User: What surface of the Vibrio flagellar protein FliJ does this minibinder cover?
Target: MQKVIRIKYLVNQQEFYKKCTDKTNISQEIECINKKKQQMSREINMWSTESLRLDTEIVNPIIHSMLLHQESYESLLKDKVSQKLELEVELAGLEAIQKSLKKNFDMLGNRNKISVFKDNFKKNLDDTLSRQIYAESVRNTWDINNFSRKAKK
Starting binder: MSKEERKELMEAIDKFDNIVLFFLRLLRIMARNAAKAKDPEEKKERKELVKRFWKMFDSIFDKGGKPLSLDEAKDKIKKLEKIIRDILKELKKQ

Predicted structure:
């Protein structure tokens, strides 16, 4: 019973870290889009200032085109923010499941301590096996979450 | 669409956006050079160059917020790189 709950906890943990990585990637995309939007705003401001010295027939169509381009940044930003919010909801759900599984695991561990008070050797063996399974699962989780060393950026 | 295809598309869009900003900065420099020109004929010629490069640039954009495909992004990057090479040549003459 406890081993099944432990396996479920580790599987849920793998999904949680995967979603965390996805959220980090989207946050970086949002930052990049905001930076480009800021750069475009500075360019629009510079062109607007130059309009005082230049033929408005030349400058106005150019400024209008830059404003249309900035609207595309805003639309893309809204899409990415929406995707990030969806990931945050999913992460909250996975975290709640994680807490529930840990609570159930701890309760079963306490019940086993009460019922097995004469078999210290048997208890020590069970603890050893649990540590070995956990150590292997932690290593496997680390390998999965490490994206592949090729995708590192 | 696969994760790898999505990444490649995002990288192409990023490159396109950076090239657009670079072109707009070059065009602003050319517009400033036109404003600074003292000879009326030279000033007129430089203004016509700004209009010409602007029209070339404008022809690359599709109006509206339609997302770019990977092939569209690559094609537009190629066209903009050609325009950038031409505007850099003209700026060197000025």
């Amino acid at each position: 019973m406890q081993k099944v709950i432990r396996i479920k906890y580790l599987v849920n943990q793998q999904e949680f870290y995967k979603k965390c990585t996805d959220k980090t990637n989207i946050s970086q995309e949002i930052e990049c889009i905001n930076k480009k939007k800021q750069q475009m705003s500075r360019e629009i401001n510079m062109w607007s200032t130059e309009s005082l010295r230049l033929d408005t027939e030349i400058v106005n169509p150019i400024i209008h085109s830059m404003l249309l381009h900035q609207e595309s940044y805003e639309s893309l930003l809204k899409d990415k923010v929406s995707q990030k919010l969806e990931l945050e909801v999913e992460l909250a759900g996975l975290e709640a499941i994680q807490k529930s599984l840990k609570k159930n695991f701890d309760m079963l561990g306490n019940r086993n301590k009460i019922s097995v008070f004469k078999d210290n050797f048997k208890k020590n063996l069970d603890d050893t096996l649990s540590r070995q399974i956990y150590a292997e699962s932690v290593r496997n989780t680390w390998d999965i979450n490490n994206f592949s060393r090729k995708a590192k950026k | 669409m696969s994760k790898e295809e999505r990444k490649e598309l995002m990288e192409a869009i990023d490159k396109f956006d950076n090239i657009v900003l670079f072109f707009l900065r070059l065009l602003r420099i050319m517009a400033r050079n036109a404003a600074k020109a003292k000879d009326p004929e030279e000033k007129k010629e430089r203004k016509e160059l700004v209009k010409r490069f602007w029209k070339m640039f404008d022809s690359i954009f599709d109006k509206g917020g339609k997302p770019l495909s990977l092939d569209e992004a690559k094609d537009k990057i190629k066209k903009l790189e050609k325009i950038i090479r031409d505007i850099l040549k003209e700026l060197k003459k000025q």

Model: It covers a largely helical face, where the target's charged K36, E43 and E50 lie alongside nonpolar M40, W47, I58, I62 and M66. All structures and outcomes here are computed predictions, not measurements.

User: Does the binder edit R25I+R32Y reduce affinity for the target?

Model: No, predicted affinity seems steady. Both first-helix arginines give up salt bridges, to target E43 and E50, and their replacements only graze the surface. A new bridge from binder K47 to target D55 may compensate. The starting sequence remains the working design.

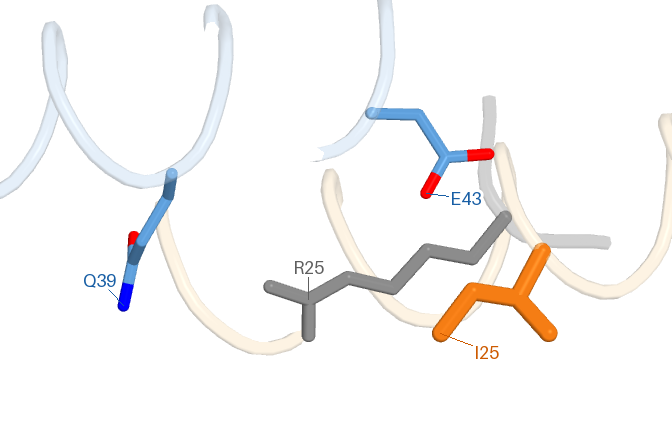
R25I near target Q39 and E43, with the old side chain gray, the new one orange and target residues blue. Throughout, dashed lines are the polar contacts of just the one model drawn; the text counts only contacts that most of the models share.

User: K63G: keep or toss, binding-wise?

Model: Either, as modelled binding is about the same. This loop lysine has no stable target contact to lose, and glycine only brushes target S72. K63 stays.

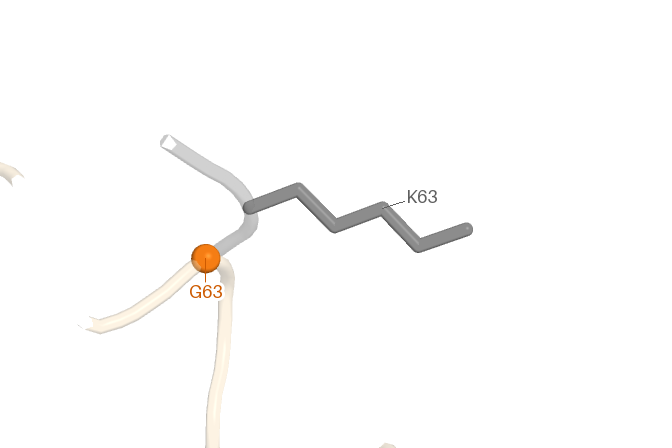
K63G, with the old binder laid onto the new pose and no target residue close enough to draw.

User: Is D14Y something I'd regret ordering?

Model: Probably; predicted binding gets worse. The first-helix aspartate forms a salt bridge with target K36, which tyrosine cannot do. That may be the cost, but this design cannot be placed reliably.

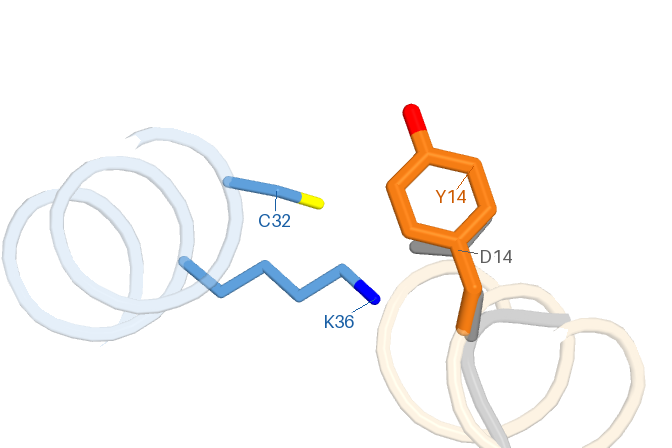
D14Y laid onto the earlier pose, near target C32 and K36.

User: Does R28K reduce affinity?

Model: Yes, computed affinity seems to decrease. This first-helix arginine pairs with target E43 and lies against M46 and W47. Lysine keeps the charge, so arginine's reach and flat tip may matter, though the new pose is uncertain.

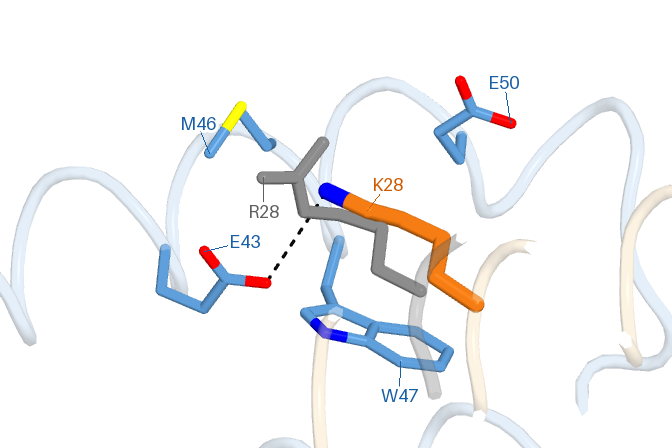
R28K with target E43, M46, W47 and E50.

User: L27Y+R28K: keep or toss?

Model: Toss; predicted binding worsens sharply. Binder L27 also rests against target W47. The drop exceeds that of R28K alone, suggesting that a bulkier, more polar tyrosine fits poorly, but there is no dependable pose to show how.

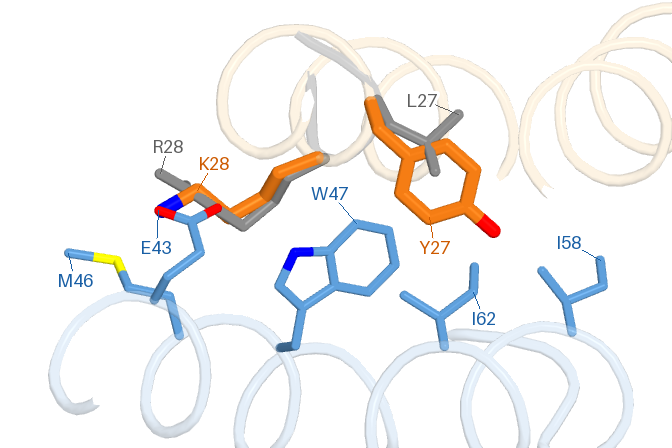
L27Y+R28K laid onto the earlier pose, with target E43, M46, W47, I58 and I62.

User: Would I regret ordering D17L?

Model: Not really; expected binding is essentially unchanged. This first-helix position trades its salt bridge with target K36 for nonpolar contact with K36 and Y73, apparently an even exchange. The working design keeps D17.

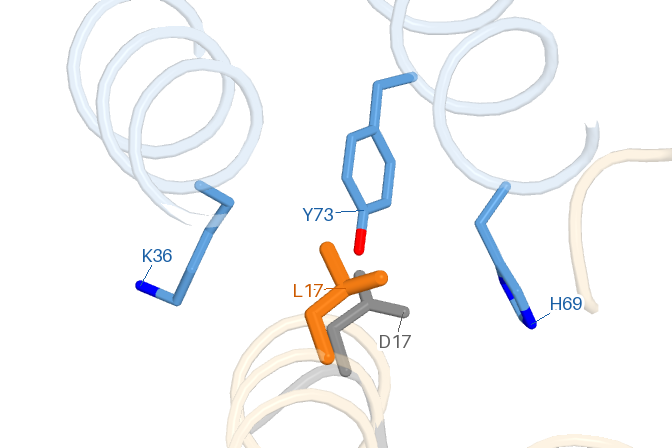
D17L with target K36, H69 and Y73.

User: Does K36D, at the binder's own K36, reduce affinity?

Model: No, predicted affinity seems to increase. The lysine, late in the first helix, has no lasting target contact, whereas aspartate forms a salt bridge with target R53, the likely source of the gain. Binder A35 also meets R53, and binder R6 pairs with target E29, although binder R32 now sits near the like-charged R53. This becomes the working design.

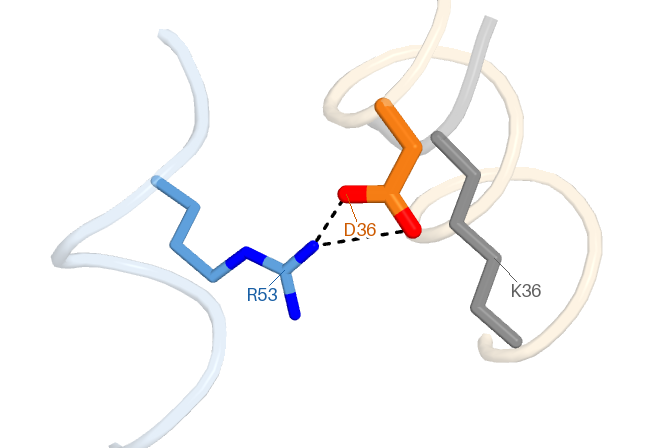
Binder K36D with target R53.

User: D14Y on this new background: keep or toss?

Model: Toss; modelled binding worsens. Here tyrosine settles against target C32 and K36, but that contact apparently cannot replace the aspartate's salt bridge to the same lysine.

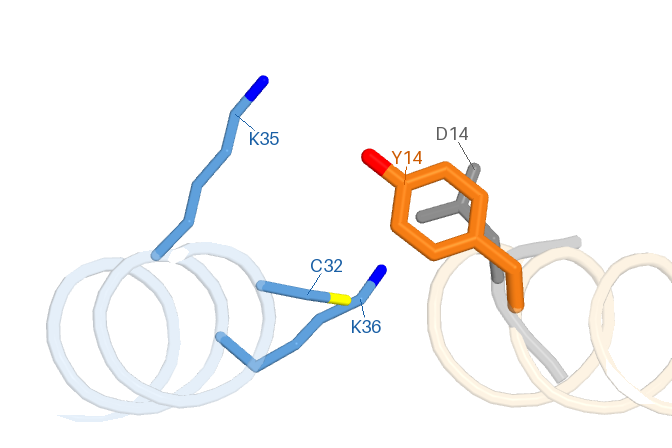
D14Y with target C32, K35 and K36.

User: Is M10F something I'd regret ordering?

Model: No, it improves predicted binding. Early in the first helix, methionine touches target E29, while phenylalanine also covers C32 and I33, a nonpolar patch that plausibly suits a broad ring. Binder K3 gains a salt bridge to target D22 and binder D17 a hydrogen bond to target H69, while binder R6 loses its bridge. M10F joins K36D in the working design.

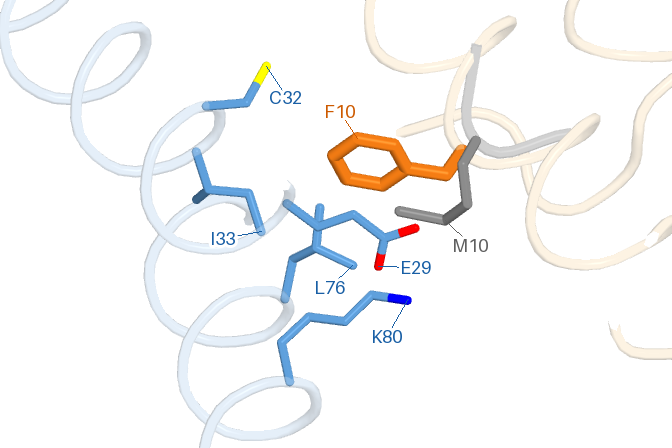
M10F, with the old binder laid onto the new pose, near target E29, C32, I33, L76 and K80.

User: Does L21D reduce affinity?

Model: Yes, computed affinity seems to fall steeply. Leucine, midway along the first helix, nestles against target Q39 and M40; aspartate scarcely reaches Q39. The pose shifts, and binder F10 leaves target C32 and I33. Burying a charge in place of leucine is probably too costly.

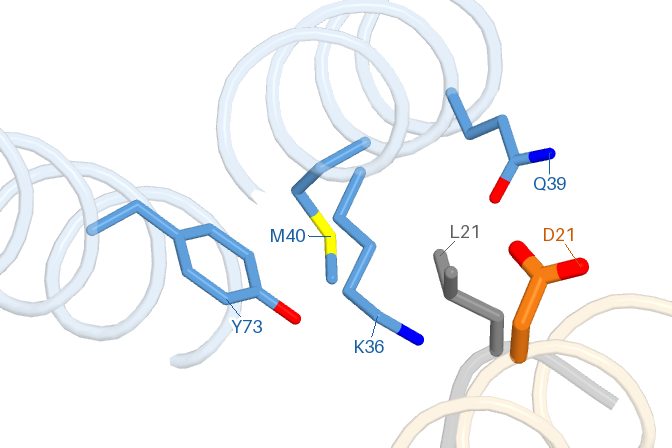
L21D with target K36, Q39, M40 and Y73.

User: F10H+K66W: keep or toss?

Model: Toss; predicted binding is far worse. Histidine holds none of the phenylalanine's contacts. In the binder's loop, K66 hydrogen-bonds to target H69 and S72 and lies along Y73 and L76; tryptophan drops those bonds and leans on target K36 and Y73. Either edit, or both, could be responsible.

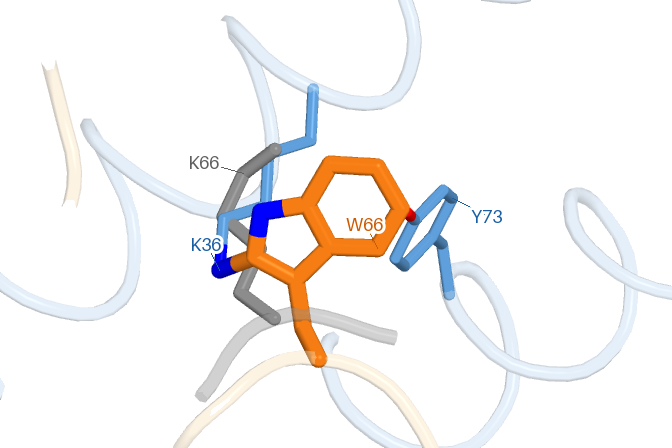
K66W, with the old binder laid onto the new pose, near target K36 and Y73.

User: Would I regret ordering N18D?

Model: Not really; modelled binding hardly changes. A first-helix hydrogen bond to target K36 becomes a salt bridge. With binder D14 and D17 already near that lysine, more negative charge may add little. N18 stays.

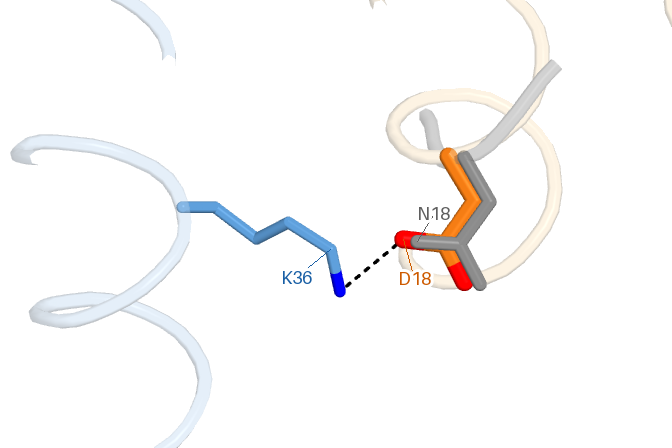
N18D with target K36.

User: Does F10N reduce affinity?

Model: Yes, predicted affinity seems to decrease. Small, polar asparagine only skims target E29 and loses C32 and I33, supporting the idea that this patch prefers a large nonpolar partner. The bridge from binder K3 to target D22 also disappears.

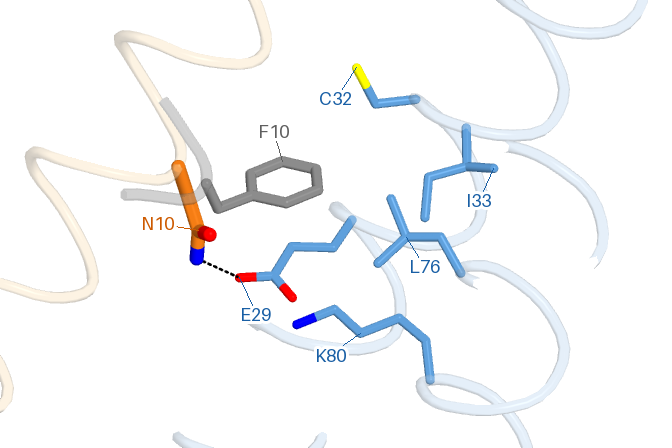
F10N with target E29, C32, I33, L76 and K80.

User: A31W+K66L: keep or toss?

Model: Either; expected binding is about level. In the first helix, alanine touches target W47, while tryptophan reaches D55 and I58 instead. The loop leucine loses lysine's hydrogen bonds but stays against target H69, S72, Y73 and L76. Neither edit is carried forward.

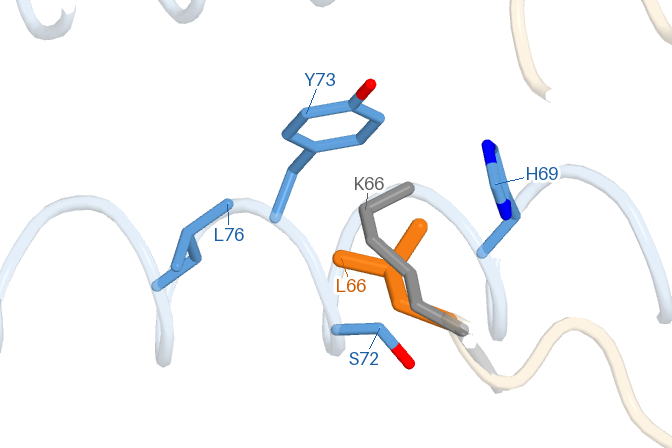
K66L with target H69, S72, Y73 and L76.

User: Is L24F+W54H something I'd regret ordering?

Model: No, it improves predicted binding. In the first helix, L24 contacts target M40, E43 and M66; phenylalanine lies against nonpolar I62 and M66, retaining a backbone hydrogen bond to target W47. In the second helix, histidine preserves tryptophan's contact with target P61 and I62 and adds a hydrogen bond to S65. Binder F16 and V20 also meet target H69. Neither edit can be credited separately, and both enter the working design.

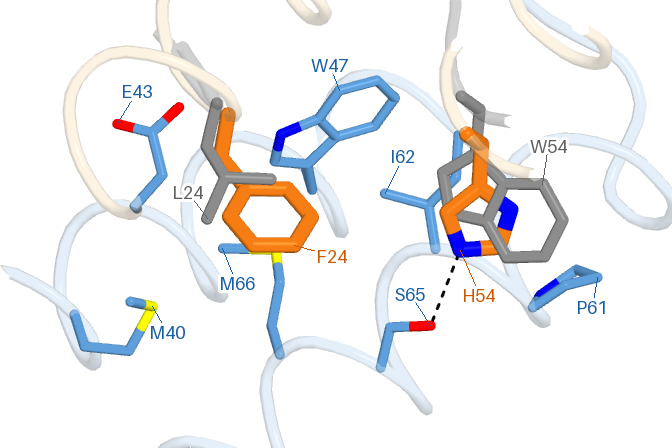
L24F+W54H with target M40, E43, W47, P61, I62, S65 and M66.

User: Does K66L alone reduce affinity?

Model: No, computed affinity seems steady. Leucine gives up the hydrogen bonds to target H69 and S72, stays against S72 and Y73, and adds L76. Nonpolar contact may offset the loss. The working design keeps K66.

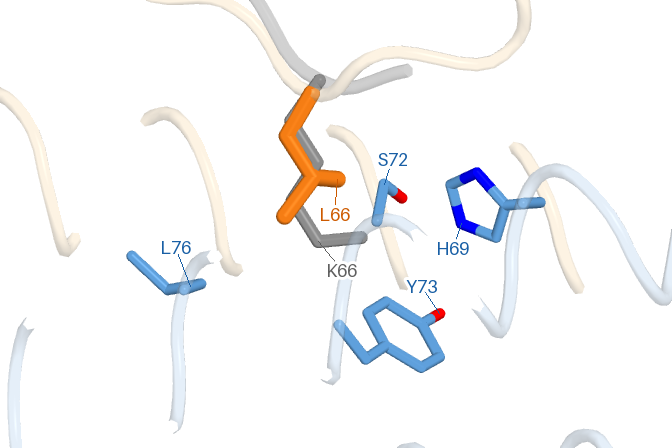
K66L near target H69, S72, Y73 and L76.

User: Which design comes out best overall?

Model: The one carrying M10F+L24F+K36D+W54H, which is predicted to bind far better than the start and has a confidently modelled interface.
Its sequence: MSKEERKELFEAIDKFDNIVLFFFRLLRIMARNAADAKDPEEKKERKELVKRFHKMFDSIFDKGGKPLSLDEAKDKIKKLEKIIRDILKELKKQ

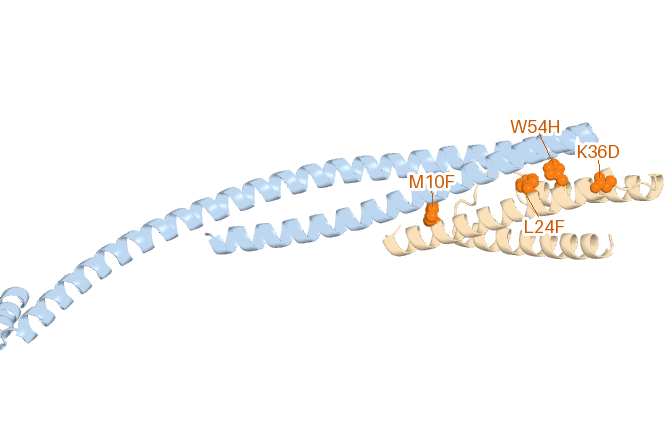
The whole final complex, with the target pale blue, the binder pale orange and side chains that differ from the start as orange spheres.

User: What does this target want from a binder?

Model: The predictions favor a long helix with nonpolar anchors and matched charges. On the binder, that means a large nonpolar ring at position 10 for target C32 and I33, leucine at 21 for target Q39 and M40, and arginine at 28 for target E43, M46 and W47. Aspartates at binder positions 14 and 36 suit target K36 and R53, respectively. Binder F24 and H54 are favored as a pair, facing target I62, S65 and M66.

Binder positions 17, 18 and 63 tolerate the edits tried, as do 25 and 32 together, and 66 accepts leucine. The predictions argue against aspartate at 21, asparagine at 10, tyrosine at 14 and lysine at 28, and strongly against the combinations L27Y+R28K and F10H+K66W.